Student: The target is dephospho-CoA kinase from Lactobacillales.

Target sequence: MKIVGLTGGIATGKSTISQYLLTKNIPVIDCDLIARQVVEKDTIGLQQLIAAFGEEILTDSKELNRAKLGNIIFNHQEKRQLVNQIVHPLIDVEMKKQIENYQLMNKQLVVLDIPLLFEENYQTWCDEVLVVYIPTKLQLTRLMQRNQLSQEEAKSRIHSQMPIDEKKLLANRVVDNSQSLEKTYQQVDKWLLENTL

Starting minibinder sequence: QLATPAQRASVRRTLEMQRKVFPEIDYAELERDAASAEVPQADFLYRVMTAIMYYQYGPGGGSRRGRRELTPAQKDTYRSLHYLLFEEEQ

Tutor: Every structure and binding outcome discussed here is a computational prediction, not a measurement.

Student: The first step is S80K, in the binder's helix 4. What does it do?

Tutor: Binder S80 rests against target R80 and hydrogen-bonds to it. Lysine is predicted to impair binding severely, and the binder can no longer be placed reliably. A long, positive side chain probably fits poorly beside that arginine. The starting design remains the parent, the best design so far, on which each mutation is made.

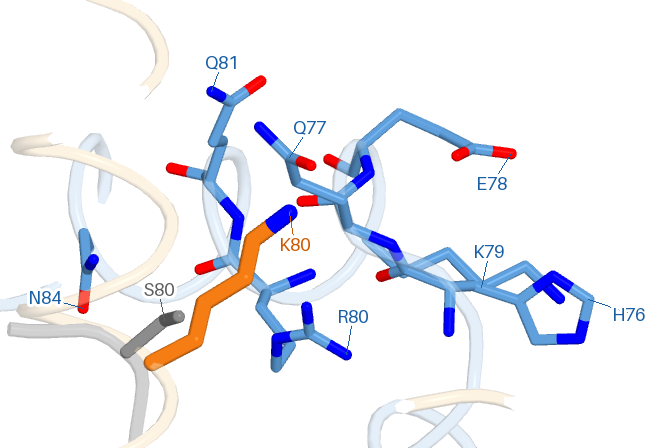
S80K laid onto the parent's pose, with the old side chain gray, the new one orange, and target residues including Q77, R80 and N84 blue. Only one of the repeated predictions is pictured each time, with dashes for its possible hydrogen bonds; the description keeps to bonds found in a majority of the models.

Student: What about M53L, in helix 3?

Tutor: The methionine lies against target S160 and Q161. Predicted binding is far weaker with leucine, and the binder's position becomes uncertain. Both residues are hydrophobic, so the difference may be shape: leucine branches where methionine is slender and flexible.

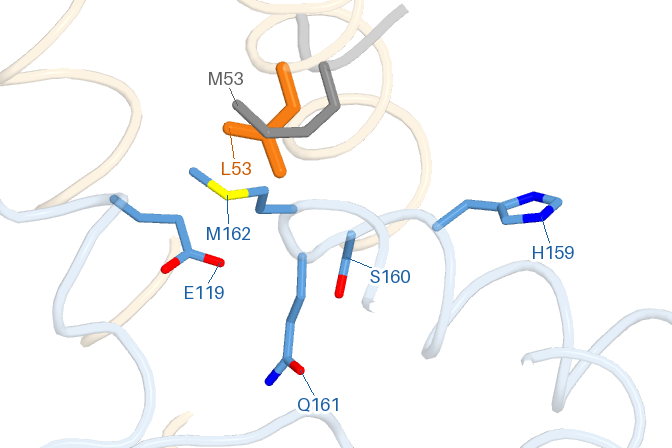
M53L beside target H159, S160, Q161 and M162.

Student: And Y57M, a turn further along?

Tutor: The tyrosine contacts target M162, P163 and E166. The mutation is predicted to impair binding. No dependable arrangement of the complex emerges, but a flexible chain may cover this patch less well than a broad ring.

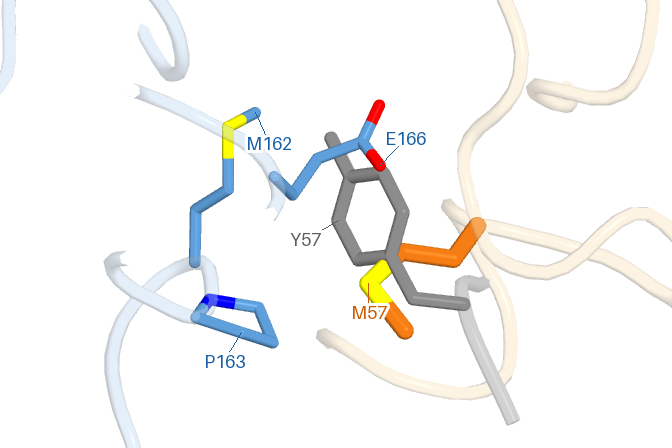
Y57M with target M162, P163 and E166.

Student: How does a polar residue fare at 53, with M53N?

Tutor: This again replaces the methionine touching target S160 and Q161, and predicted binding is weaker. The binder's placement is unclear, though asparagine may be too short and polar to fill the space. M53 stays.

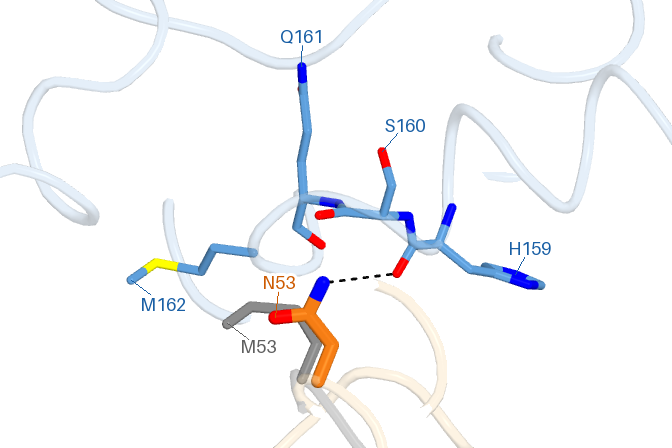
M53N near target H159 through M162.

Student: What happens with E87L, in helix 4?

Tutor: The glutamate leans on target R66, without a salt bridge. Leucine is predicted to improve binding greatly. It keeps that contact and reaches target L69, suggesting that this spot suits a nonpolar group lying between a leucine and the arginine's carbon chain. Elsewhere, binder S10, Y83 and F86 gain contacts with target F74, V87 and A35, respectively. This variant becomes the parent.

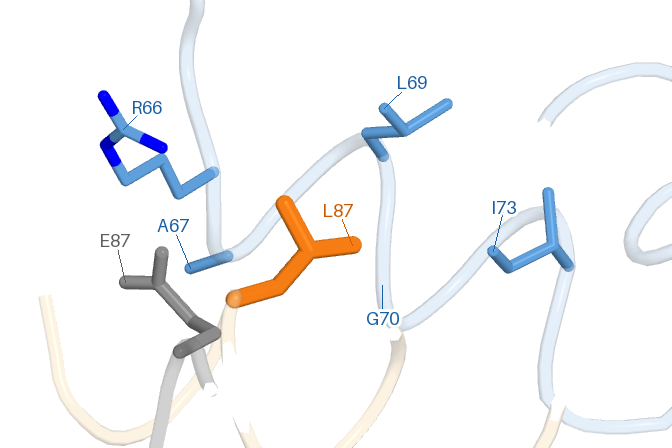
E87L among target R66, L69, G70 and I73.

Student: Does R67N, in a binder loop, make a difference?

Tutor: The arginine forms a salt bridge with target E166. Predicted binding is essentially unchanged. Asparagine hydrogen-bonds to the same glutamate, which may compensate for the lost charge pair. The parent keeps R67.

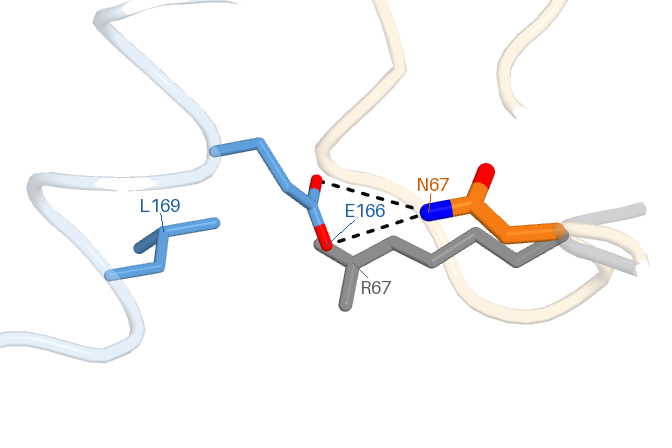
R67N with target E166 and L169.

Student: What does a ring do at 53, with M53Y?

Tutor: The parent's methionine still meets target S160 and Q161. With tyrosine, predicted binding is much weaker. The ring touches target H159 and P163 instead. Binder H82 gains a hydrogen bond to the target backbone, but binder T50 loses its own, and V21 loses touch with target Q77. Since leucine, asparagine and tyrosine all fall short, methionine's particular shape probably matters.

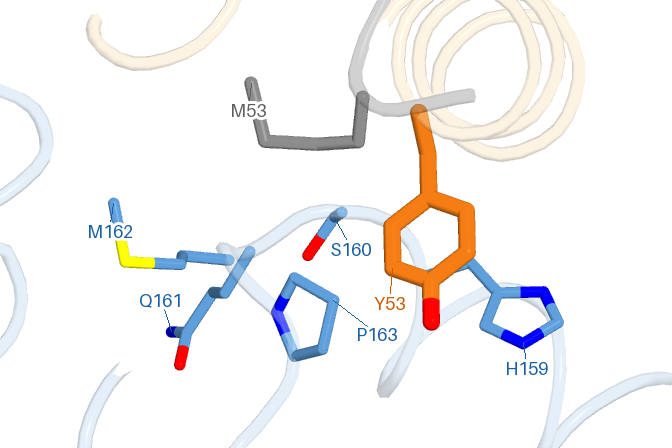
M53Y alongside target H159, S160, Q161 and P163.

Student: How about M17D, in helix 1?

Tutor: This methionine only grazes target N75, Q77 and E78. Aspartate is predicted to impair binding. It finds no lasting partner, and binder V11, R13 and T14 lose interactions with target F74 and N75. A negative charge near target E78 may unsettle this helix's position.

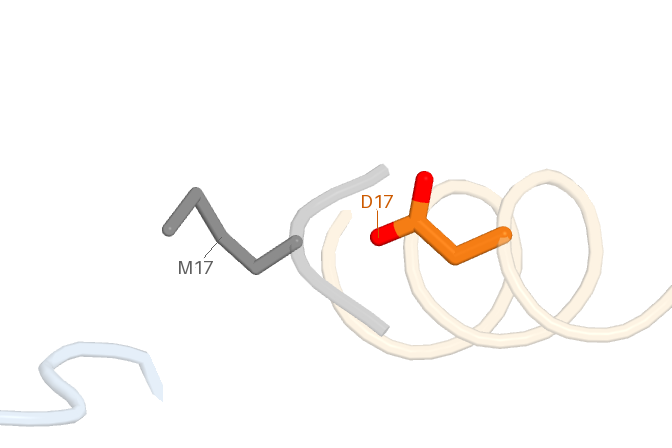
M17D with the parent laid onto the new pose, and no target residue near enough to draw.

Student: And F86V, in helix 4?

Tutor: The phenylalanine sits against target A35 and R36. Predicted binding stays about level. Valine merely brushes target R66, while binder R79 picks up a contact with target E120. The ring seems dispensable, but with no clear gain the parent retains it.

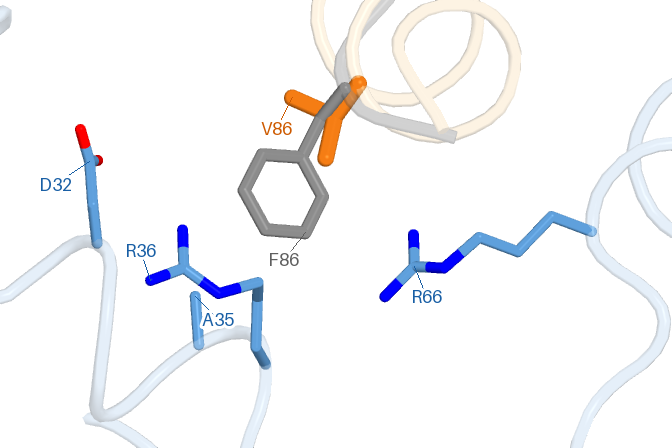
F86V near target D32, A35, R36 and R66.

Student: What comes of M49L, in helix 3?

Tutor: M49 touches target S160, and the swap has little effect on predicted binding. Leucine holds that contact, although binder V21 and Y46 lose theirs with target Q77 and S160, respectively. Position 49 appears less particular about shape than 53. The mutation is not carried forward.

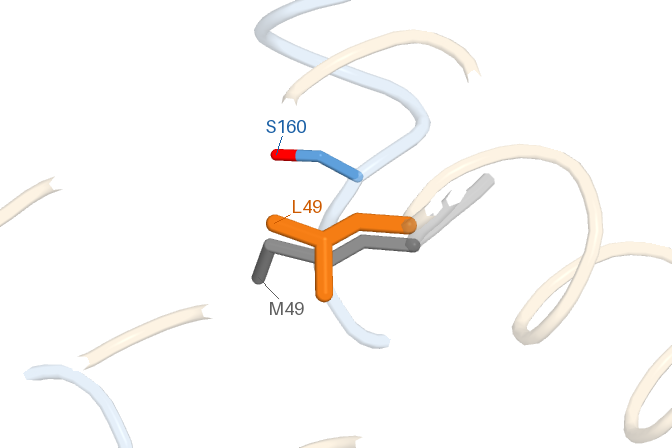
M49L next to target S160.

Student: What if position 17 becomes serine, with M17S?

Tutor: The methionine has only glancing contacts with target N75, Q77 and E78. Predicted binding is much the same. Serine skims target N75, Q77 and R80, while binder S10 loses contact with target F74 and binder S80 loses its hydrogen bond to target R80. The parent is unchanged, but the comparison suggests that aspartate's cost comes from its charge more than from removing methionine.

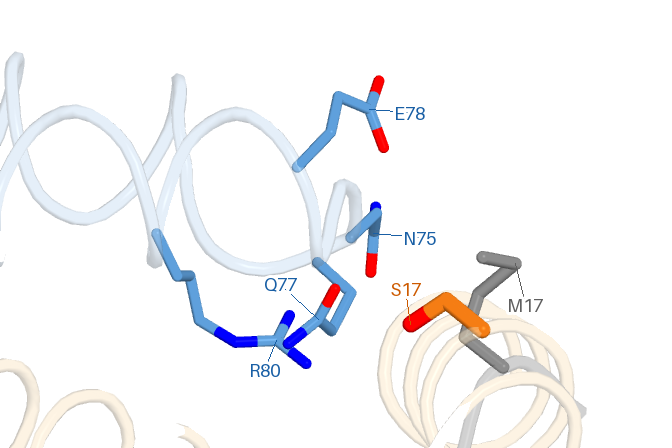
M17S with target N75, Q77, E78 and R80.

Student: How does S80A compare with the parent?

Tutor: It removes the hydroxyl from the serine that touches and hydrogen-bonds to target R80. This is predicted to impair binding sharply. Alanine still touches that arginine and its backbone hydrogen-bonds to target N84, but the binder shifts. Its A73 and D76 gain contacts around target Q77 and Q81, while helix 1 loses interactions with target F74 and N75. Serine thus outperforms both alanine and lysine. Its hydrogen bond disappears harmlessly in M17S, however, so the contacts do not fully explain why.

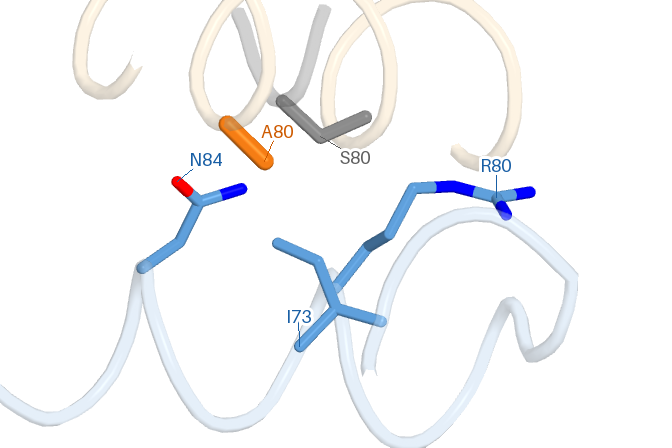
S80A amid target I73, R80 and N84.

Student: And T50A, in helix 3?

Tutor: The threonine hydrogen-bonds to the backbone of target S156 and S160 and touches H159. Predicted binding is stronger with alanine, which keeps only the H159 contact. Binder T14 and M17 gain interactions around target N75 and H76, while binder Y54 parts from target H159 and binder S80 loses its hydrogen bond. A smaller side chain may let the binder settle better overall, even at the price of hydrogen bonds. T50A joins E87L in the parent.

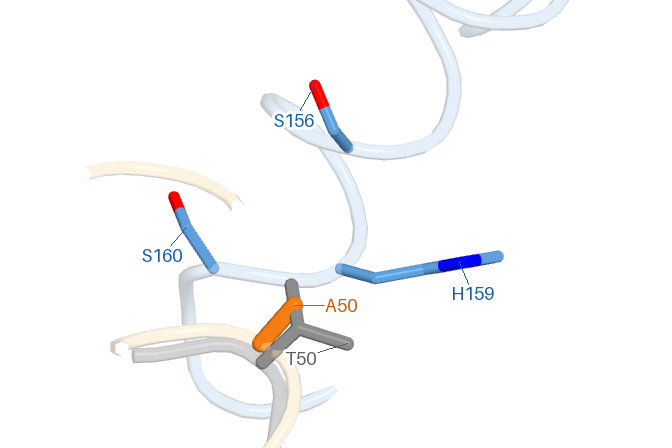
T50A facing target S156, H159 and S160.

Student: What does Y57L do?

Tutor: It replaces the ring spanning target M162, P163 and E166. Predicted binding becomes far weaker, with no trustworthy placement of the binder. As with methionine here, hydrophobicity alone seems insufficient, though neither mutation separates the role of the ring from that of its hydroxyl.

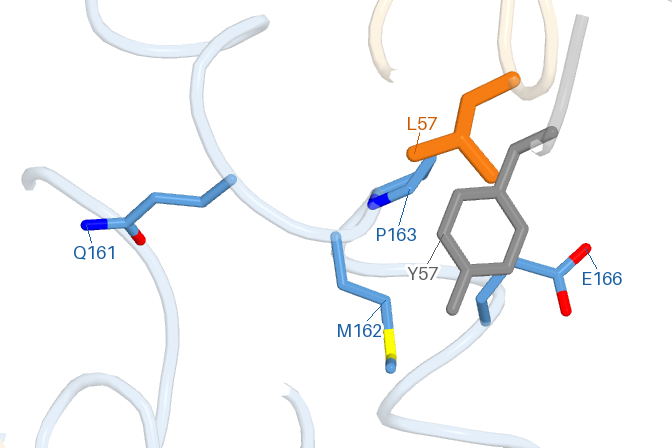
Y57L laid onto the parent's pose, with target Q161, M162, P163 and E166.

Student: What about T14L, in helix 1?

Tutor: The threonine contacts target F74 and hydrogen-bonds to its backbone, while its own backbone bonds to target N75. Leucine leaves predicted binding about where it was. It touches F74 without those bonds, binder M17 loses its contacts with target N75 through Q77, and binder S80 regains its hydrogen bond. Nonpolar contact with F74 may offset the losses. T14 stays.

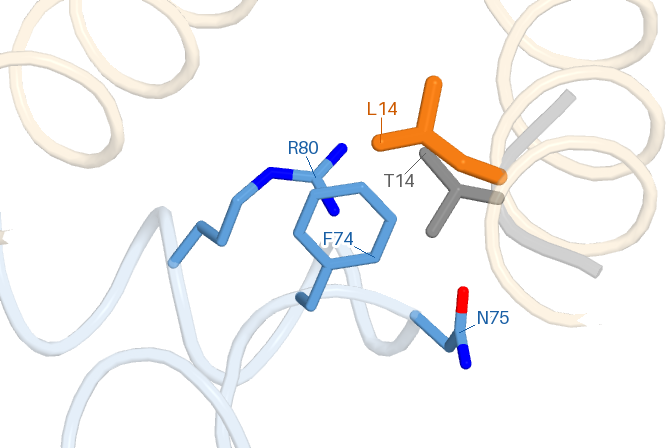
T14L near target F74, N75 and R80.

Student: And Y46D, in helix 3?

Tutor: The tyrosine lies along target S156 and R157. Aspartate is predicted to impair binding. It touches both residues but forms no salt bridge with the arginine. Helix 4 gains some interactions, while binder T14 and M17 lose some with target N75 and H76. The ring's broad surface probably serves better here than an opposite charge.

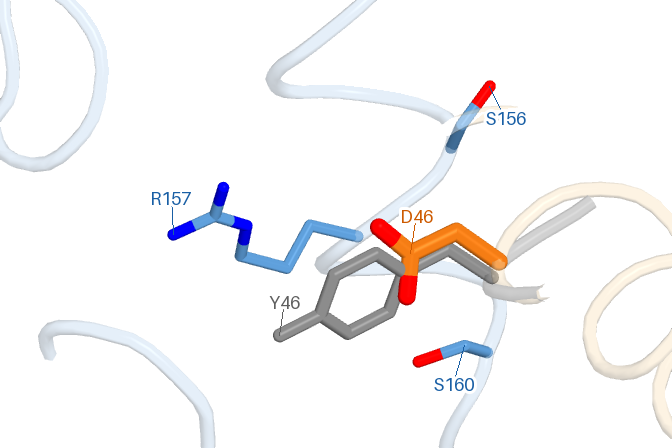
Y46D beside target S156, R157 and S160.

Student: Which design comes out best overall?

Tutor: The one carrying E87L and T50A. Its predicted binding is far stronger than the starting design's, and its interface is modelled with confidence.

Final sequence: QLATPAQRASVRRTLEMQRKVFPEIDYAELERDAASAEVPQADFLYRVMAAIMYYQYGPGGGSRRGRRELTPAQKDTYRSLHYLLFLEEQ

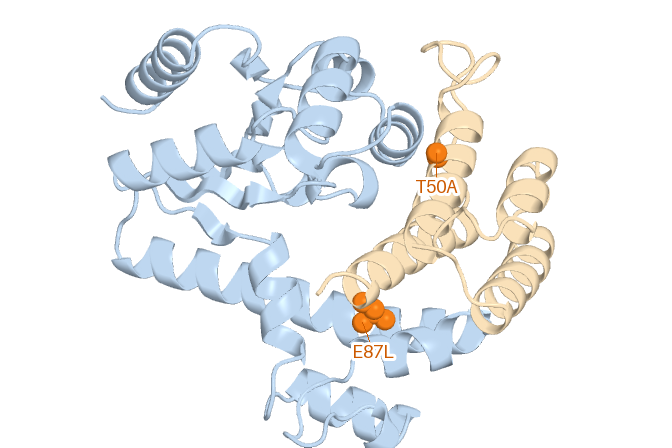
The whole final complex, with the target pale blue, the binder pale orange, and the side chains from T50A and E87L as orange spheres.

Student: So what does this target want from a binder?

Tutor: On binder helix 4, the predictions favor leucine at 87 against target R66 and L69. It extends a hydrophobic face where binder Y83 and L84, neither varied here, meet target V83, V87, I73 and F74. They also favor serine at 80, facing target R80.

On helix 3, they favor tyrosine at 46, a small alanine at 50, flexible methionine at 53 and tyrosine at 57, together following the target from S156 to E166. Helix 1 adds contacts around target F74 and N75. Binder positions 14, 17, 49, 67 and 86 each tolerate a substitution with little predicted change.

The changes to avoid are lysine or alanine at 80, leucine, asparagine or tyrosine at 53, methionine or leucine at 57, and aspartate at 17 or 46. Overall, the predictions seem to reward side-chain fit more than any single hydrogen bond.